Mutating a nanobody against a GIY-YIG domain protein

The surface this nanobody covers is a patch of helices and the adjoining C-terminal tail of its target, a GIY-YIG domain-containing protein from a Gammaproteobacteria bacterium. All structures and binding effects described here are computed, not measured.

Target sequence: MSQQRWFVYIIRAADHSLYTGISTDVDRRFEQHGAGKGAKYLKGRSPIKLVFEQEIGEHGDALRLEHWVKQQPKHIKEEIVSRQVVLAY

Starting nanobody: QVQLVESGGGLVQAGDSLRLSCAASGRLVFIDALGWFRQAPGKERERVASIEVILGSTDYADSVKGRFTISRDNAKRTLYLQMNTLKPEDTAVYYCAARDFSGRYYWGQGTQVTVSS

Modelled complex:
């Protein structure tokens, strides 16, 4: 049960861009990104900040949501972050 | 299995108010819109009111503007429709609806609202 809980998270990079990912342990994944051991996109874009995090549940649901968020225009992603939108119930 | 259940319908007189509720149960993964629709006998189902979840914006059919108000309570997973100054032409089965990010709709079973003159 607990080892199957997936989160969606959003990181703000130094150039003000937003990066979306999923993880079962967001704190550990964020540390990897900050240490340059994570996504290529975030390398060279330090400092980074975790600006959104939400438990979704099953891996498949988190993957679908990650895909959808990545396809959205920036202003929609900014609204998700600023309003801390509840994406799953 | 997601389920939407409407309540609050009934028979009222013209000029009266009613409040409809819609409770959601089951797993709802990313809903981008919530709304109320209605269908009168012999007519097509029409949108009455909606909320865009991310932007928070609301929209209303012209026939109900100023009289009906849509709202939600995220903590209770409940959508509401406050209907004031009801008219006989508001008589219909009212449906709660949710739309997910893939464009799929989820519908309640409906609740009858009847407004006598």
């Amino acid at each position: 049960m607990s080892q199957q809980r997936w989160f969606v998270y959003i990181i703000r990079a130094a150039d003000h861009s937003l990066y979306t990912g999923i993880s079962t342990d967001v704190d550990r994944r964020f540390e990897q990104h900050g240490a340059g051991k994570g996504a290529k996109y975030l390398k060279g874009r330090s400092p980074i900040k975790l600006v959104f995090e939400q438990e979704i549940g099953e891996h498949g649901d988190a993957l679908r949501l990650e895909h959808w968020v990545k396809q959205q225009p920036k202003h929609i992603k900014e609204e998700i972050v600023s309003r801390q939108v509840v994406l799953a119930y | 299995q997601v389920q939407l259940v409407e309540s609050g319908g009934g028979l009222v007189q013209a000029g009266d108010s009613l409040r409809l509720s819609c409770a959601a149960s089951g797993r709802l993964v990313f809903i981008d819109a919530l709304g109320w629709f209605r269908q009168a006998p012999g007519k097509e189902r029409e949108r009455v009111a909606s909320i865009e979840v991310i932007l928070g914006s609301t929209d209303y059919a012209d026939s109900v503007k100023g009289r009906f108000t849509i709202s939600r309570d995220n903590a209770k997973r409940t959508l509401y429709l406050q209907m004031n100054t009801l008219k006989p032409e508001d008589t219909a089965v009212y449906y709660c609806a949710a739309r997910d990010f893939s464009g799929r709709y989820y519908w309640g079973q409906g609740t009858q609202v009847t407004v006598s003159s």

Residues are numbered sequentially along each chain, not by an antibody scheme. At the start, the binder's CDR1 lies along the tail, with L28 against target Y89 and F30 against target L65, W68 and L87. CDR2 meets the helix bearing target I76, E79 and R83, while F101 of CDR3 touches target W68. All mutations are in the binder. Each mutant is made from and compared with the reference, the best design so far.

1. Q: What does I54K do in CDR2? A: Predicted binding is reduced, and the starting design remains the reference. Binder I54 rests against target W68, I76 and E79, and its backbone hydrogen-bonds to R83. The lysine mutant cannot be placed reliably, so its contacts are unknown. A charge may be unwelcome in this partly hydrophobic site.

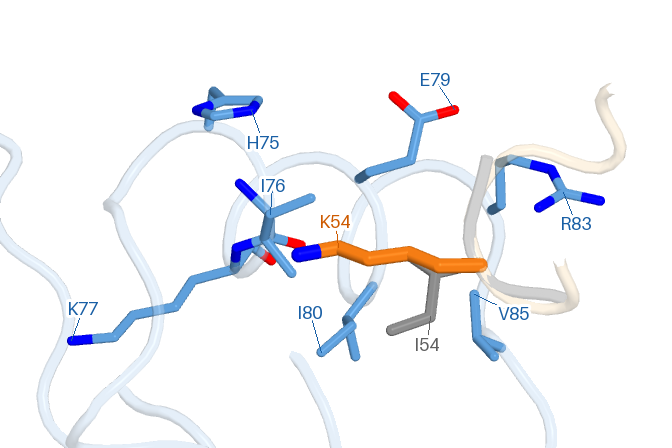
I54K overlaid on the earlier pose near target I76, E79 and R83, with the old side chain gray, the new one orange and target residues blue. In every panel, a dashed line is a polar contact in that particular model; the text counts only contacts that most of the models share.

2. Q: How does V53P, next door, fare? A: Predicted affinity is lower. The backbone of binder V53 hydrogen-bonds to target R83. Proline restricts the backbone and could distort this part of CDR2, although the mutant's pose is too uncertain to confirm that.

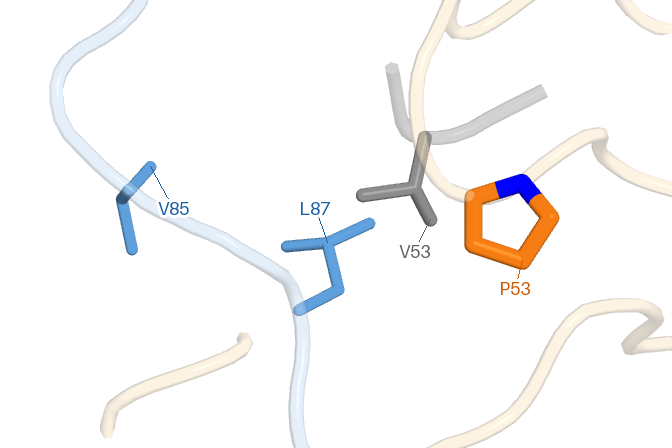
V53P with target V85 and L87.

3. Q: What follows from I54Y? A: Predicted binding is reduced, again without a dependable pose. Tyrosine offers plenty of nonpolar surface, but its flat ring may not fit where the compact isoleucine meets target W68 and I76.

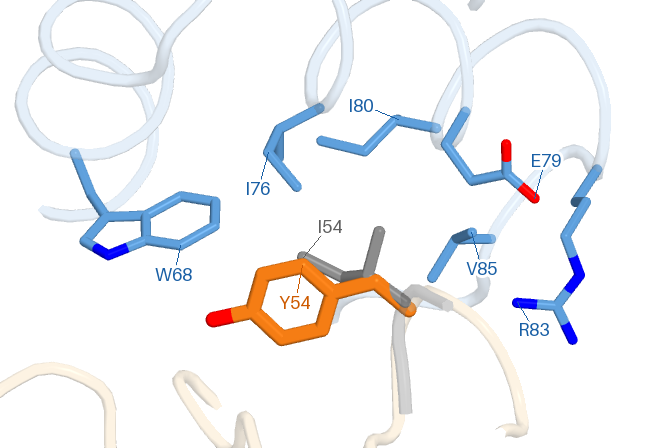
I54Y overlaid on the earlier pose near target W68, I76 and R83.

4. Q: And I54E? A: The mutant has lower predicted affinity and no trustworthy placement. Glutamate could in principle pair with target R83, but it would also sit near E79 and hydrophobic side chains. Neither sign of charge appears to suit this position.

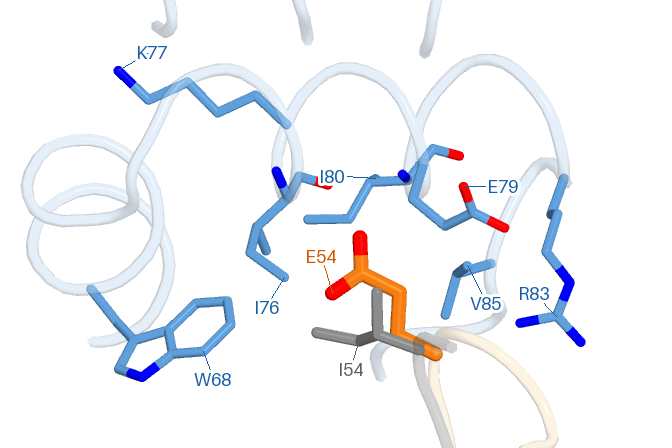
I54E overlaid on the earlier pose near target I76, E79 and R83.

5. Q: What is the effect of I54W? A: Predicted binding is reduced, and the pose is unresolved. Tryptophan is hydrophobic but much bulkier than isoleucine. Together, the substitutions at 54 suggest a site that wants a modestly sized aliphatic side chain. The starting design is still the reference.

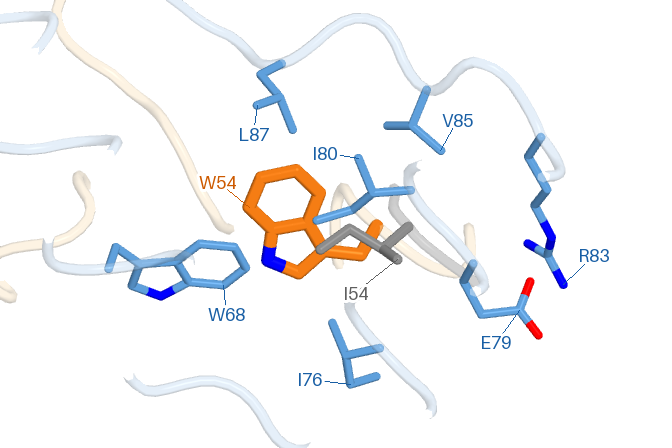
I54W with target W68, I76, E79 and I80.

6. Q: What does L28Y do in CDR1? A: Predicted affinity is higher, and this becomes the reference. Binder L28 touched target Y89 and shared a backbone hydrogen bond with it. The tyrosine lies against both A88 and Y89, the backbone bond passes to binder V29, and F30 reaches target I56. CDR1 seems to shift along the tail into a better fit. That apparently outweighs binder V29 leaving target D61, binder R77 leaving Y89, and binder R27 approaching the like-charged target R64.

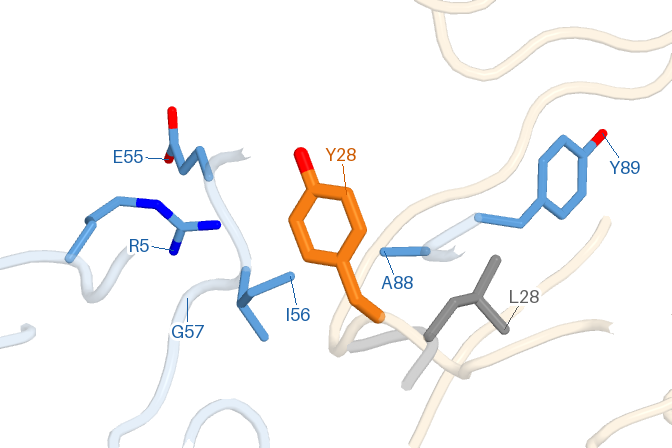
L28Y, with the old binder overlaid on the new pose, near target I56, A88 and Y89.

7. Q: How does V29P compare? A: Predicted binding is reduced, so V29 stays. Its backbone bond to target Y89 disappears, leaving the proline only grazing L87, and binder framework residues L4, C22 and A24 lose Y89 too. Proline has no amide hydrogen to donate, which probably disturbs the pairing that holds the tail.

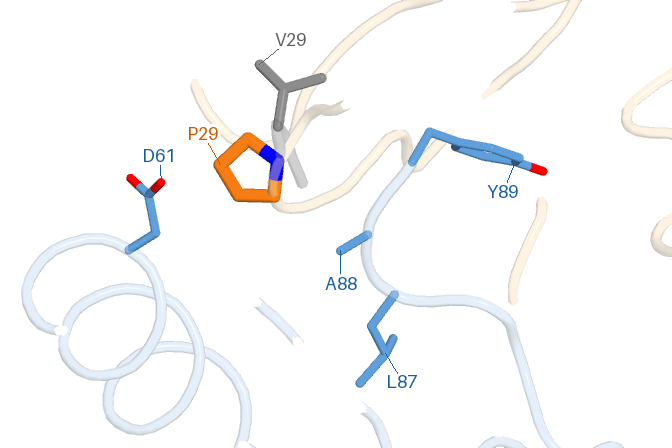
V29P with target D61, L87 and Y89.

8. Q: What comes of V29M/F101V? A: The pair gives lower predicted affinity and is not kept. M29 lacks valine's backbone bond to target Y89 and only brushes D61, L87 and Y89. V101 retains target W68 but loses the L87 contact that phenylalanine made. Binder L4 and C22 also release Y89, and F30 trades target I56 for W68. Either mutation could be responsible.

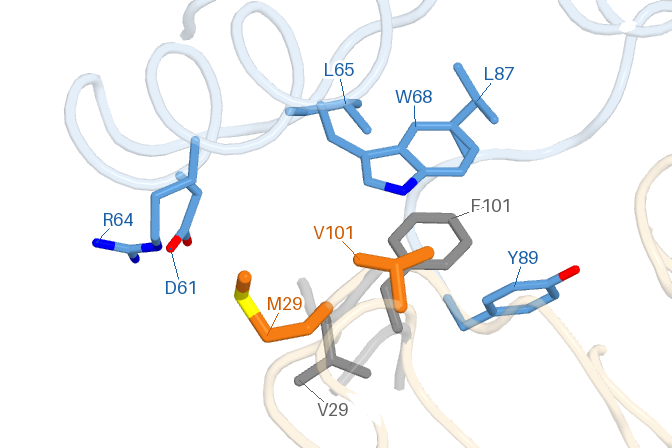
V29M/F101V with target D61, W68, L87 and Y89.

9. Q: What about V29I/I31T? A: Predicted binding is improved, and both mutations enter the reference. Position 29 keeps its backbone bond to target Y89, while 31 keeps its backbone bond to L87 and its contact with Y89. Both new residues are β-branched like the old, which suits an extended backbone. Elsewhere, binder I54 reaches target I80, binder L79 and A98 settle against Y89, and binder R27 moves away from target R64. Y28 loses Y89, and L79 its hydrogen bond to it. The gain may come from these adjustments and cannot be assigned to either mutation.

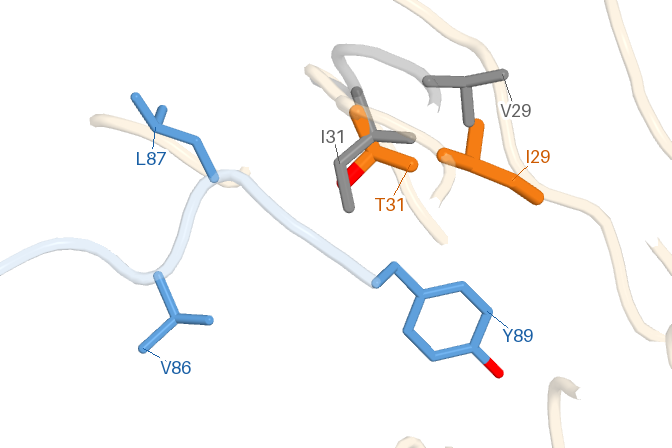
V29I/I31T with target V86, L87 and Y89.

10. Q: What happens with G56E in CDR2? A: Predicted affinity is lower, so glycine stays. Binder G56 has only a glancing contact with target R83, whereas glutamate forms a salt bridge with it. The contacts do not explain the loss; perhaps the loop needs glycine's backbone freedom.

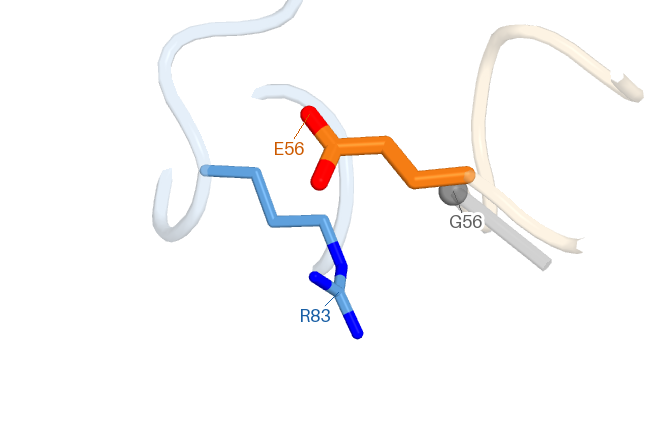
G56E with target R83.

11. Q: Where does Y28F/F30I lead? A: To higher predicted affinity and a new reference. F28 keeps tyrosine's contact with target A88 and adds E55. I30 gives up D61 but holds I56, L65 and A88, nonpolar neighbors that suit an aliphatic side chain. Binder T31 gains a hydrogen bond to the backbone of target L87, while binder R72 loses one to A88. The two mutations' shares are not separable.

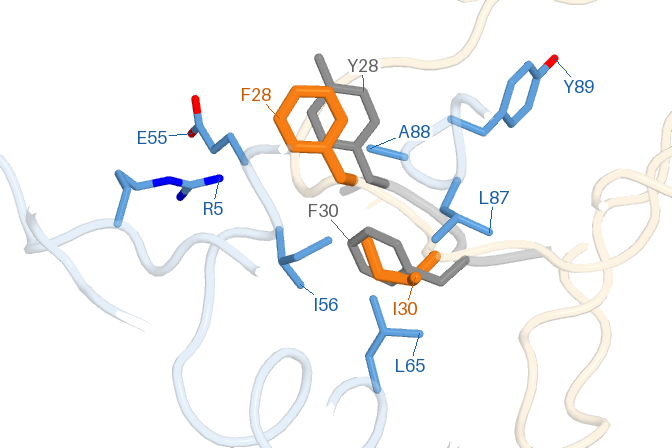
Y28F/F30I with target E55, I56, L65 and A88.

12. Q: What does L55N/F101L do? A: Predicted binding is greatly reduced, and the reference stands. Binder L55 lay against target E79, and F101 against L65 and W68; the mutant has no reliable pose. Losing nonpolar surface at 55, the aromatic ring at 101, or both could be the cause.

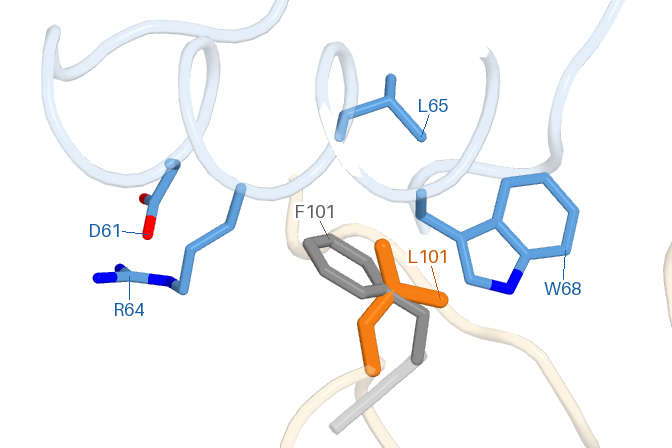
F101L with target R64, L65 and W68.

13. Q: How does F28H/I30Q turn out? A: Predicted affinity is lower, and neither mutation is kept. H28 retains target A88 but loses E55, and Q30 retains I56 and A88 but loses L65. Binder R72 regains its bond to the A88 backbone. The more polar pair probably covers this patch less well, though either change might dominate.

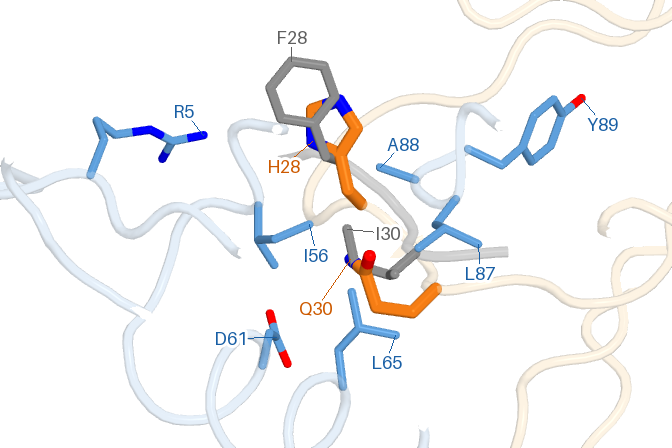
F28H/I30Q with target I56, L65 and A88.

14. Q: What is the result of F28R? A: Predicted binding is reduced, so F28 stays. Arginine hydrogen-bonds to the backbone of target A88 and touches A88 and Y89, but it leaves E55 rather than forming a salt bridge. Binder L4 and C22 lose Y89, and T31 loses its added bond to L87. The new contacts seem to come at the cost of the tail's seating.

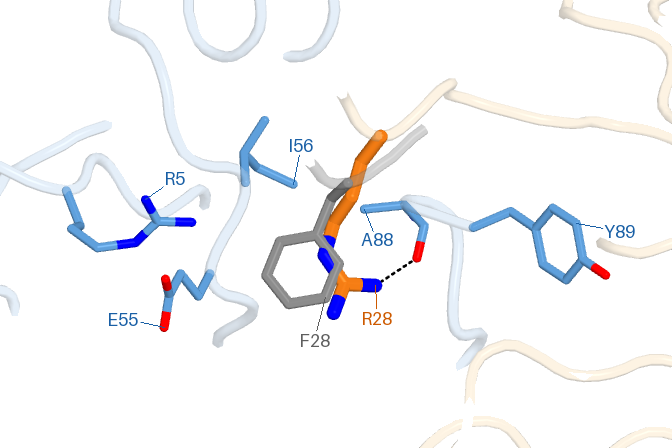
F28R with target E55, A88 and Y89.

15. Q: What does S102E do in CDR3? A: Predicted binding is improved, and the mutant becomes the reference. Binder S102 has no persistent contact with the target, while the longer, negative glutamate forms a salt bridge with target R64. It likely helps by adding a charge pair without displacing existing contacts.

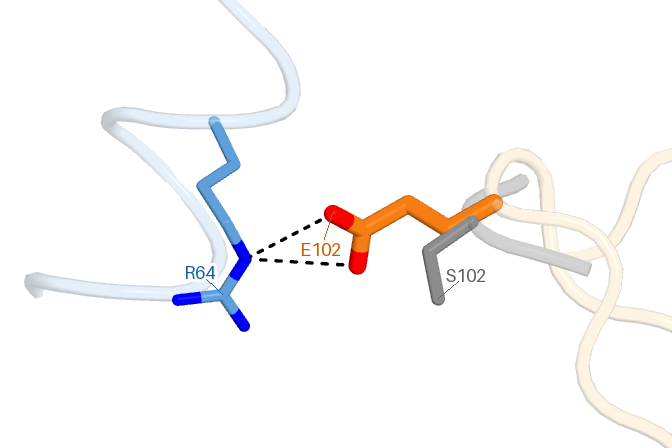
S102E with target R64.

16. Q: How does L34F, at the end of CDR1, fare? A: Predicted affinity is much lower, so leucine stays. Both side chains touch target Y89, but with phenylalanine, binder L4 and C22 lose Y89, and F28 swaps target E55 for Y89. The larger ring probably crowds the space that holds this terminal tyrosine.

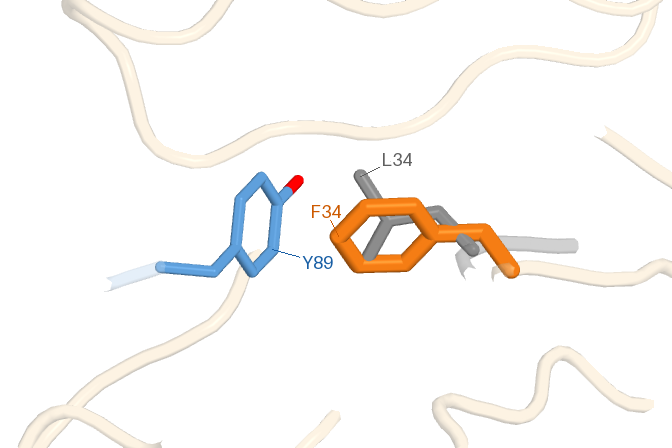
L34F with target Y89.

17. Q: What follows from I30G? A: Predicted binding is sharply reduced, and the reference is retained. Binder I30 sits among target I56, L65 and A88, whereas glycine only skims L87 and A88. Binder F28 loses target E55, binder L79 no longer rests on Y89, and binder R27 nears target R64 again. Removing the side chain likely leaves a hydrophobic gap and loosens CDR1.

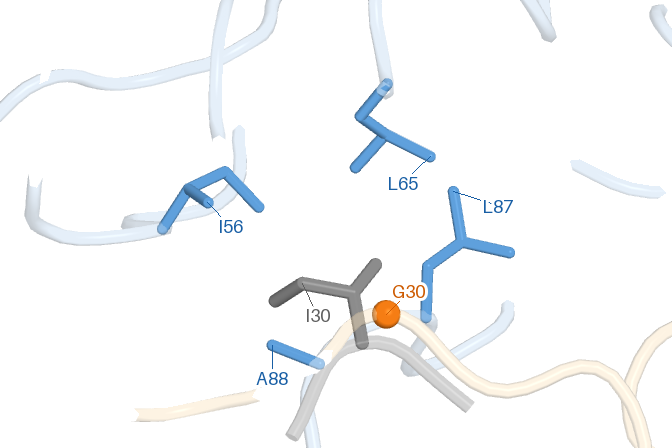
I30G with target I56, L65 and A88.

The best design overall is mutant 15, which carries L28F/V29I/F30I/I31T/S102E relative to the start. Its predicted binding is greatly improved, and its interface is modelled with confidence.

Final nanobody: QVQLVESGGGLVQAGDSLRLSCAASGRFIITDALGWFRQAPGKERERVASIEVILGSTDYADSVKGRFTISRDNAKRTLYLQMNTLKPEDTAVYYCAARDFEGRYYWGQGTQVTVSS

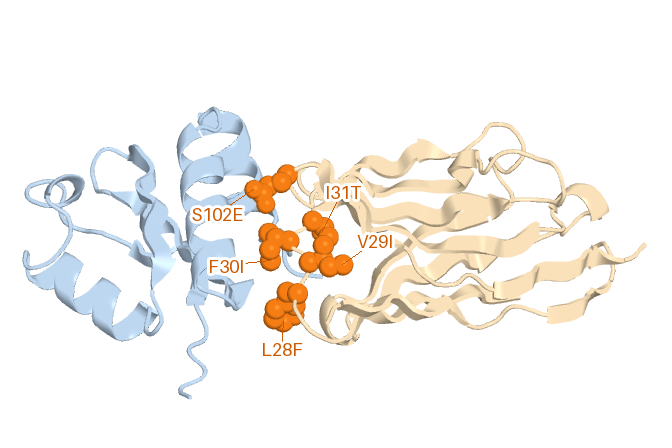
The final complex, with the target pale blue, the binder pale orange and side chains that differ from the start as orange spheres.

The predictions favor a binder that grips the target's tail. Binder I29 and T31, both β-branched, pair with the backbones of target Y89 and L87, while binder L4, C22, A24, L34, R77, L79 and A98 surround Y89. They also favor an aromatic ring at binder 28 against target E55 and A88, and a hydrophobic residue at 30 against I56, L65 and A88.

On the helices, the favored arrangement has binder I54 against target W68, I76, E79 and I80, with the backbones of V53 and I54 bonded to R83, and an acidic residue at binder 102 facing target R64. Binder L55 and F101 are worth keeping, although each was changed only in a double mutant.

The predictions argue against proline at binder 29 or 53, charged or aromatic residues at 54, arginine at 28, glycine at 30, phenylalanine at 34 and glutamate at 56. A new salt bridge or hydrogen bond is not enough by itself to raise predicted affinity.